The target is a SpoIIAA-like protein from Pontibacter, or possibly one domain of it, with the sequence: MGHLETAQTLVAVFIADYLTVNLAADQKYLEARWSRPVNSEEFRQGWEAITHKISEHSAELLLLDFRLTSTPSITDQNWLVERVMAANKNTPLRRSARLFSKDILQNIIHEIVTDKIELFPYGYQVFWAEASAKQWLFED

The starting design is a helical minibinder of 92 residues: MSEEEEEEEEEEEKEELFYLIEEEVSDFFQFLFDGELDERERRLLIRAFKEAVYILRERIKSMTAEEVRERLPELIRDLRREVIRLFEEELR

Predicted structure:
């Protein structure tokens, strides 16, 4: 592990105009890239797709790219907490990297939401550079 | 208006005021966060800010919305100071 260029044959397993989920099956790696701000329906549909694809493909490594998103409503934040806790009860994930823009308020809100999640059975870390996130995800 | 409706309106106003405090203090730190911090330092700043927010939220629980509004500049200053204090502790 450690040669990102040699192992990154990515195949799209979910495509919407607001979210793409790509799989590198040989590395059990998924990346979910949110491409714009979304409404509540898109937020929930996208997260359902992400959690389903993690389980379907037995993904161990996850990159979540939030750099182009906006802060979800409080109601959607609470929904997300419950949905992630449910998924975490039986998840193949070993590491999840979160990639954010440098909007400090957005980062603080995300950390507060994350604190409400009582179960994280995998490594979790926030990044602001994609190279750093991938270096960490693929560490031995 | 019922007592329950008055309490809900007061709590909603306190949440709005709290958001203003967070926004003002986050703007103060945004230049530093955009600058030459490395990713470890950025994580430490976000952690310090989050912890300072928790401390302020506990303090505001015992205050009325009117008290929060009247003391808004003080609360902004206190949050900013607490973020700095916690951040410097983490860097040591």
């Amino acid at each position: 592990m450690g040669h990102l260029e040699t192992a990154q044959t990515l195949v799209a397993v979910f495509i919407a105009d607001y979210l793409t989920v790509n799989l590198a099956a040989d590395q059990k790696y998924l990346e979910a890239r949110w491409s714009r701000p979304v409404n509540s329906e898109e937020f929930r549909q996208g997260w359902e797709a992400i959690t389903h694809k993690i389980s379907e493909h037995s993904a161990e490594l996850l990159l979540l790219d939030f750099r182009l998103t906006s802060t979800p409503s409080i109601t959607d934040q609470n929904w997300l907490v419950e949905r992630v806790m449910a998924a975490n009860k039986n998840t193949p994930l070993r590491r999840s990297a979160r990639l954010f823009s440098k909007d400090i308020l957005q980062n603080i809100i995300h950390e507060i939401v994350t604190d409400k999640i009582e179960l994280f059975p995998y490594g979790y870390q926030v990044f602001w550079a994609e190279a750093s996130a991938k270096q960490w995800l693929f560490e031995d | 208006m019922s007592e329950e409706e008055e309490e809900e309106e007061e709590e909603e106003e306190k949440e709005e005021l709290f958001y203003l405090i967070e926004e003002e203090v986050s703007d103060f730190f945004q230049f530093l966060f955009d600058g030459e911090l490395d990713e470890r330092e950025r994580r430490l700043l976000i952690r310090a800010f989050k912890e300072a927010v928790y401390i302020l939220r506990e303090r505001i629980k015992s205050m009325t919305a009117e008290e929060v509004r009247e003391r808004l500049p003080e609360l902004i200053r206190d949050l900013r100071r607490e973020v700095i204090r916690l951040f410097e502790e983490e860097l040591r």

The starting site centres on a target helix that presents the hydrophobic Ile104, Leu105, Ile108 and Ile112, with Glu111 and Asp115 alongside and Lys102 and Trp128 in nearby loops. The binder lays its first two helices against this surface. All structures and binding outcomes described here come from computation, and none has been measured. Each trial mutates the best design so far, called the template.

The first trial changes binder glutamate 39 to aspartate, leucine 45 to lysine, isoleucine 46 to phenylalanine and lysine 50 to alanine, leaving a much weaker predicted binder. No reliable complex emerges. In the template, Leu45 and Ile46 cover target Ile104, Glu39 hydrogen-bonds to the backbone of target Trp128 and Ala129, and Lys50 pairs with target Asp115. Any of these could have been disrupted, and the mutations are discarded.

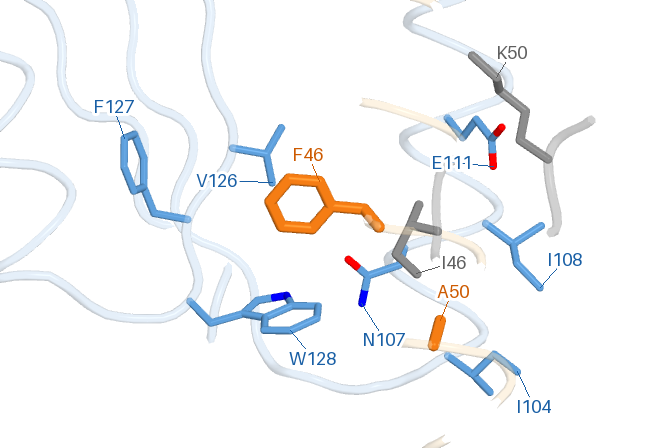
Isoleucine 46 to phenylalanine and lysine 50 to alanine near target Ile104, Ile108 and Glu111, with old side chains gray, new ones orange and target residues blue. Throughout, dashed lines are the polar contacts of just the one model drawn; the text counts only contacts that most of the models share.

Changing phenylalanine 29 to valine, phenylalanine 33 to isoleucine, glutamate 39 to proline and isoleucine 46 to leucine is a large predicted setback, again without a dependable pose. Phe33 had rested against target Lys102, Ile104 and Trp128, while Phe29 only grazed Ile104. Proline also cannot reproduce the side-chain hydrogen bonds of Glu39, but the causes cannot be separated.

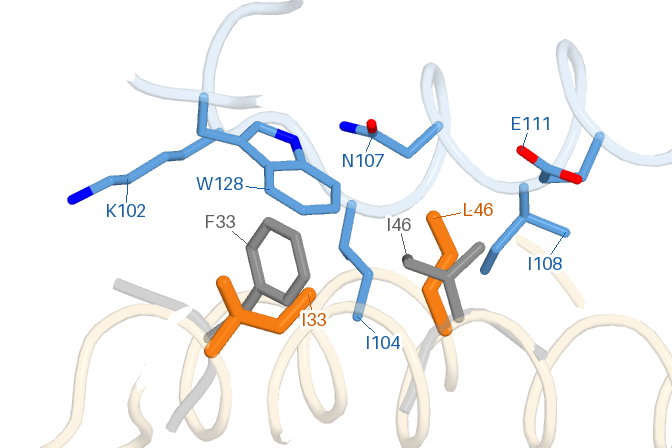
Isoleucine 46 to leucine and phenylalanine 33 to isoleucine, overlaid on the template's pose near target Ile104, Ile108 and Trp128.

On the next prediction, phenylalanine 33 to glycine, glutamate 39 to glutamine, arginine 42 to valine and phenylalanine 49 to methionine would together make binding far weaker. The binder's placement becomes uncertain. Phe33 and Arg42 both lay against target Trp128, and Phe49 against Ile108, so the set plausibly strips away too much packing surface.

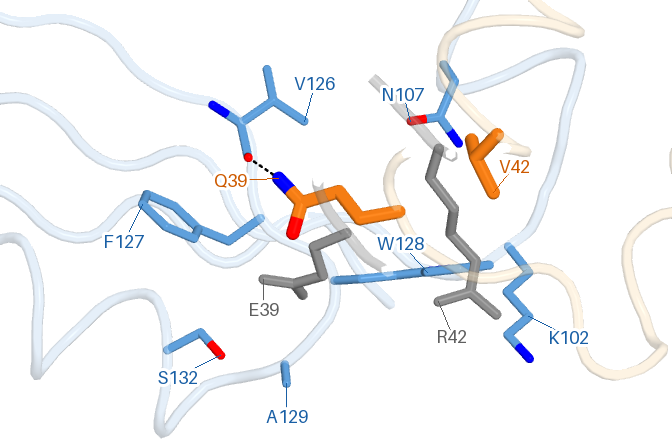
Glutamate 39 to glutamine and arginine 42 to valine near target Lys102, Trp128 and Ala129.

When tyrosine 19 to phenylalanine is introduced into the template, predicted binding improves. The ring on the first helix still meets target Leu105, and binder Glu23 now joins it there. Only a hydroxyl is removed, which suggests that this hydrophobic patch prefers a wholly nonpolar ring. This variant becomes the template.

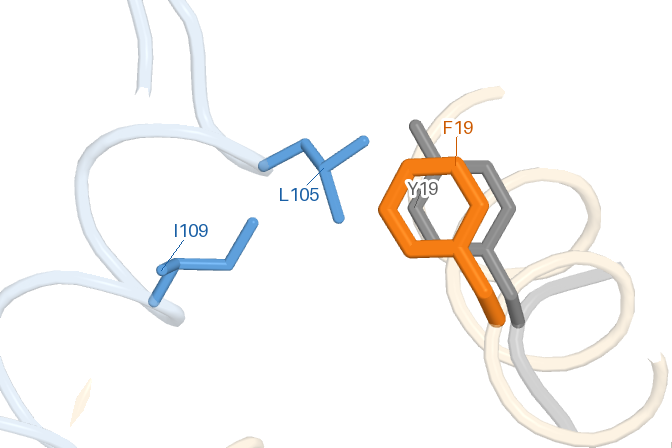
Tyrosine 19 to phenylalanine beside target Leu105 and Ile109.

Glutamine in place of binder glutamate 22 leaves modelled binding essentially as it is. Both side chains only brush target Leu105 and Ile112, so the charge here appears to matter little. The template keeps Glu22.

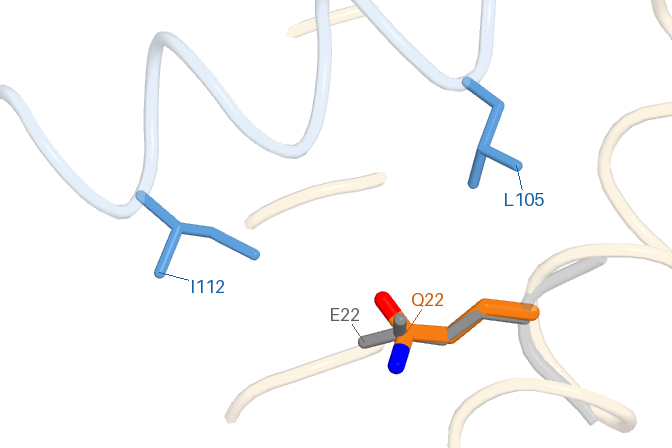
Glutamate 22 to glutamine beside target Leu105 and Ile112.

Combining glutamate 15 to methionine, serine 26 to alanine, phenylalanine 33 to tyrosine and aspartate 34 to glutamate leaves a far weaker binder in the model. Met15 reaches target Ile74, and Ala26 stays on Leu105. However, Tyr33 loses the packing of Phe33 around target Ile104 and Trp128, position 34 loses its backbone hydrogen bond to Lys102, and binder Glu39 lets go of the target backbone. These losses probably outweigh the gain.

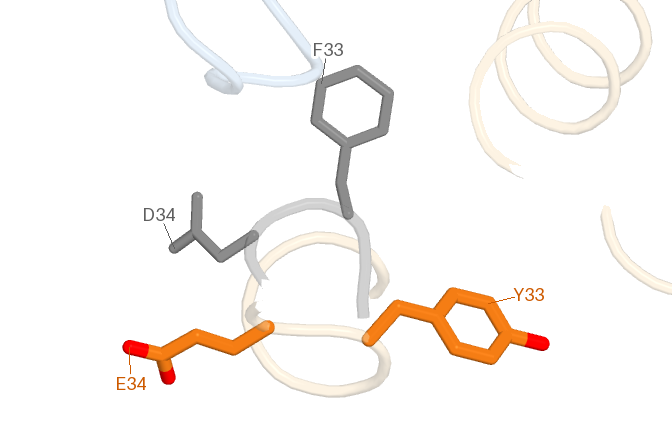
Phenylalanine 33 to tyrosine and aspartate 34 to glutamate, with the template overlaid on the variant's pose.

For glutamate 22 to tyrosine, glutamate 23 to tyrosine, arginine 42 to lysine and leucine 45 to lysine, the computed result is a major setback, with no trustworthy pose. The tyrosines add bulk where the glutamates met target Leu105. Lys45, shared with the first trial, puts a charge where leucine covered target Ile104, making it a reasonable but unproven suspect.

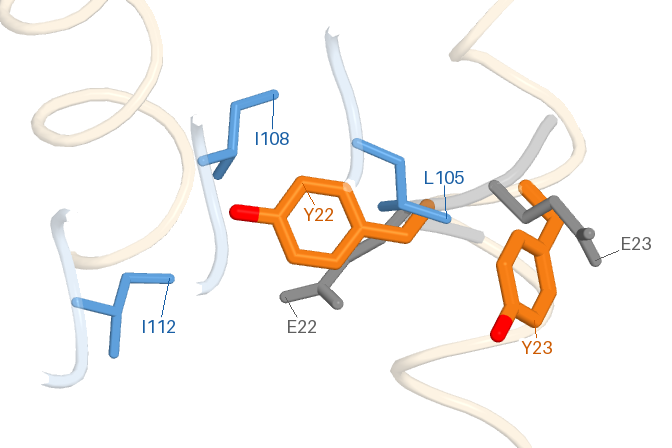
Glutamates 22 and 23 to tyrosine, overlaid on the template's pose near target Leu105, Ile108 and Ile112.

Glutamate 39 to leucine alone would, on this prediction, make binding much weaker. Leucine still touches target Trp128 but cannot make the glutamate's hydrogen bonds to Ser132 and the backbone of Trp128 and Ala129. Packing alone seems insufficient at this loop, and Glu39 is retained.

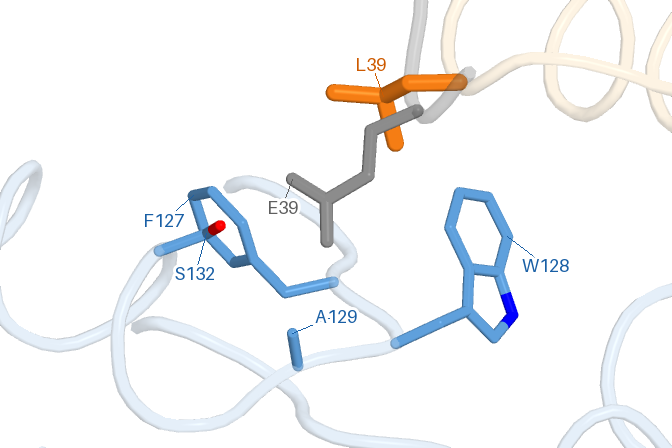
Glutamate 39 to leucine near target Trp128, Ala129 and Ser132.

When glutamine 30 to tyrosine is introduced, predicted binding declines sharply, and the complex can no longer be modelled with confidence. Gln30 lies against target Ile104 and hydrogen-bonds to the backbone of Lys102 and Ile104. Its amide can both donate and accept, an arrangement that a bulky ring is unlikely to match.

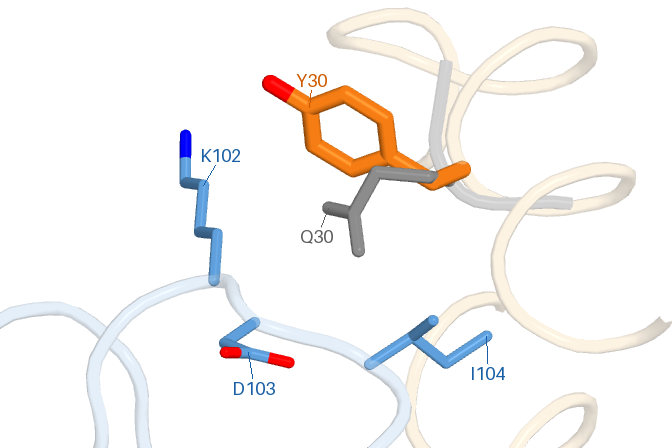
Glutamine 30 to tyrosine, overlaid on the template's pose near target Lys102, Asp103 and Ile104.

Together, glutamate 15 to glutamine, glutamate 23 to lysine, arginine 42 to phenylalanine and glutamate 66 to alanine strengthen predicted binding. Arg42 had held a positive charge close to target Lys102. Phe42 removes it and adds Ile104 and Asn107 to the contacts with Lys102 and Trp128, as binder Phe33 withdraws from much of that patch. Gln15 reaches target Ile74, Lys23 stays on Leu105, and Ala66 makes no steady contact. Binder Lys50 also gains a salt bridge to target Glu111. Phe42 is an attractive explanation, though it is not tested alone, and all four mutations enter the template.

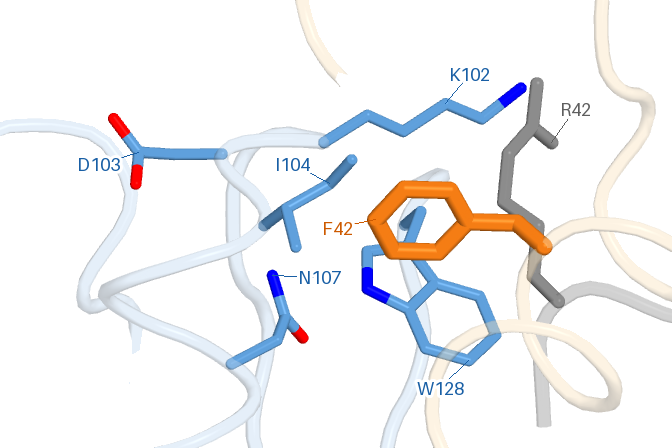
Arginine 42 to phenylalanine among target Lys102, Ile104, Asn107 and Trp128.

The set of glutamine 30 to lysine, leucine 37 to glycine, isoleucine 46 to leucine and phenylalanine 49 to tyrosine leaves a much weaker predicted binder. Lys30 forms a salt bridge with target Asp103 but gives up the backbone hydrogen bonds of Gln30. Leu46 shifts from target Ile108 towards Trp128, and binder Lys50 loses its bridge to Asp115, while Gly37 and Tyr49 preserve their predecessors' contacts. As with tyrosine at position 30, losing the amide may be costly.

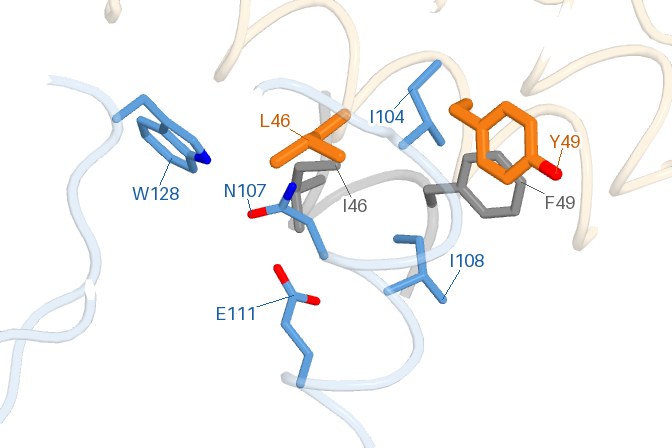
Isoleucine 46 to leucine and phenylalanine 49 to tyrosine near target Ile104, Ile108 and Trp128.

Glutamate 11 to asparagine, glutamate 12 to leucine, aspartate 27 to alanine and isoleucine 46 to valine amount to a predicted improvement. Leu12 settles on target Thr75, where glutamate had no steady contact, while binder Gln15 gains a hydrogen bond to Asn78 and Glu16 meets Ile74. The smaller Val46 releases target Ile104 but keeps Asn107 and Ile108. Asn11 and Ala27 stay out of the interface. The broader grip of the first helix may explain the gain, and the whole set is carried forward.

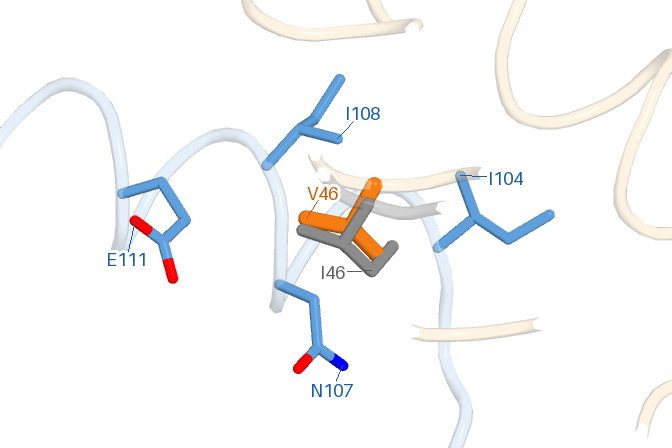
Isoleucine 46 to valine near target Ile104, Asn107 and Ile108.

On the next prediction, phenylalanine 19 to leucine, glutamate 39 to aspartate, phenylalanine 42 to aspartate and arginine 43 to phenylalanine would weaken binding greatly. Phe19 by now spans target Thr71, Ile74 and Ile109, of which leucine retains only Ile74. Both aspartates pair with target Lys102, but position 42 loses Ile104 and Asn107, Phe43 scarcely reaches Trp128, and binder Gln30 loses its bond to the Lys102 backbone. The new salt bridges apparently cannot repay these losses.

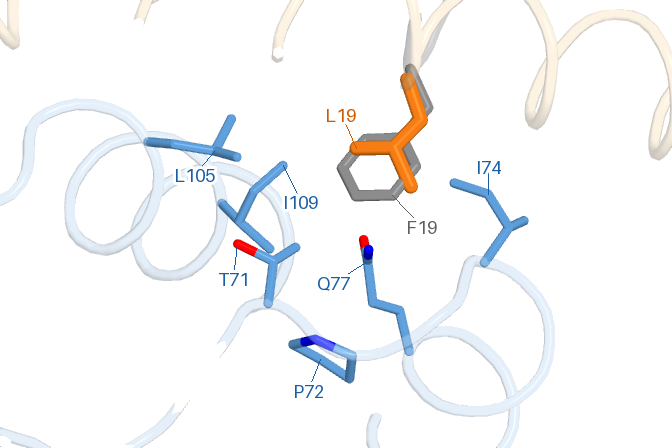
Phenylalanine 19 to leucine near target Thr71, Ile74 and Ile109.

When isoleucine 84 to leucine is introduced, computed binding holds steady. Neither residue, on the binder's third helix, has a lasting contact with the target, and the template is unchanged.

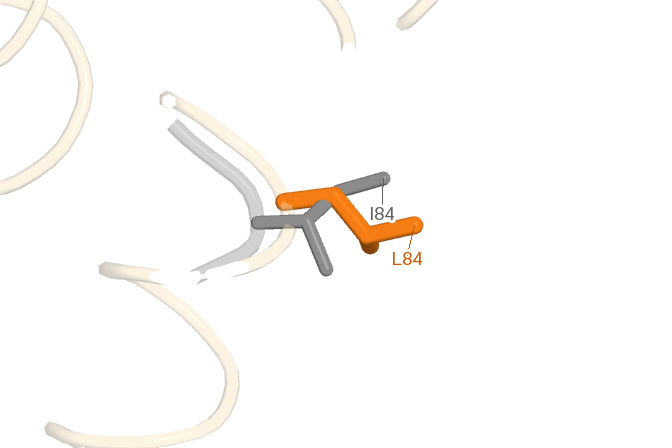
Isoleucine 84 to leucine, with no target residue close enough to be drawn.

Glutamate 6 to arginine leaves predicted binding about where it was. The charge reversal lies near the start of the first helix, where neither side chain engages the target, and it is not adopted.

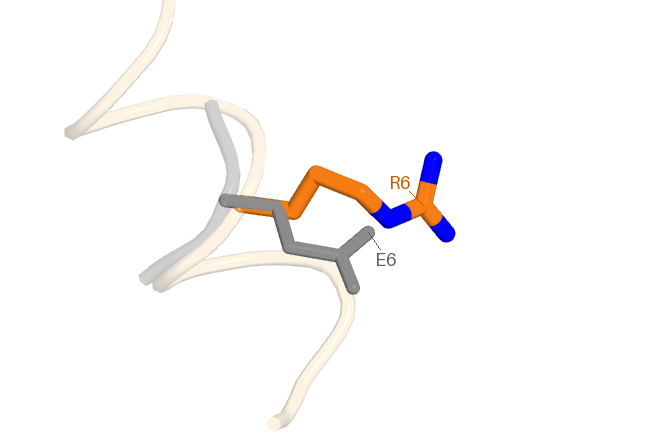
Glutamate 6 to arginine, with no target residue close enough to be drawn.

Changing leucine 12 to histidine, glutamine 15 to methionine, phenylalanine 29 to methionine and tyrosine 54 to glutamine leaves a far weaker modelled binder. His12 leaves target Thr75, and Met15 keeps Ile74 but loses the hydrogen bond to Asn78. Gln54 gives up the tyrosine's hydrogen bond to target Asp115, while position 29 remains marginal. Several peripheral contacts disappear together, which may account for the decline.

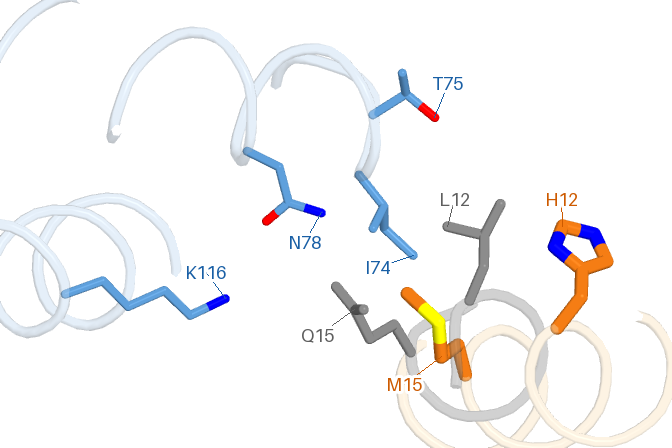
Glutamine 15 to methionine and leucine 12 to histidine near target Ile74, Thr75 and Asn78.

The best design is therefore that of the twelfth trial, which also inherits the mutations of the fourth and tenth. It is predicted to bind far better than the starting design, with a confidently modelled interface: MSEEEEEEEENLEKQELFFLIEKEVSAFFQFLFDGELDEREFRLLVRAFKEAVYILRERIKSMTAAEVRERLPELIRDLRREVIRLFEEELR

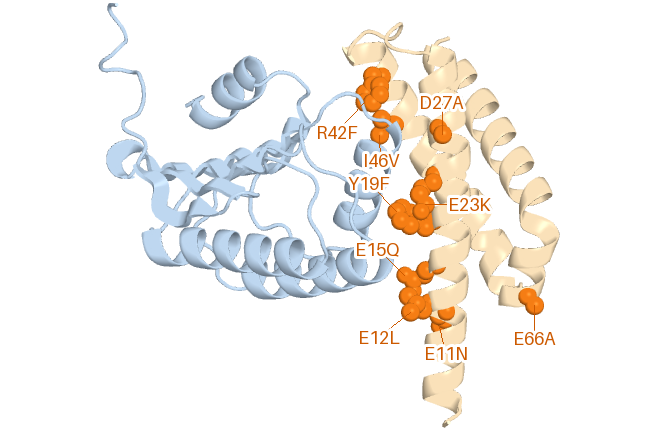
The final complex, with the target pale blue, the binder pale orange and side chains that differ from the start as orange spheres.

For this target, the predictions favor a hydrophobic core bordered by specific polar contacts. Binder position 19 does best with phenylalanine, which ends up against target Thr71, Ile74 and Ile109. Phe42, Leu45, Val46 and Phe49 cover the region of target Ile104, Ile108 and Trp128, although none is tested alone. Gln30 supplies an amide for the backbone at target Lys102 and Ile104. Position 39 prefers glutamate to leucine, even though the final model shows it only packing on Trp128. At the edges, the favored design sets Leu12 on target Thr75, Gln15 by Asn78, and Lys50 and Tyr54 against the acidic patch of Glu111 and Asp115.

The predictions argue against a ring at position 30 and, more tentatively, against charges at positions 42 and 45 or trading packing and backbone hydrogen bonds for new salt bridges. The substitutions tried at positions 6, 22 and 84, which have little or no contact with the target, offer no predicted gain.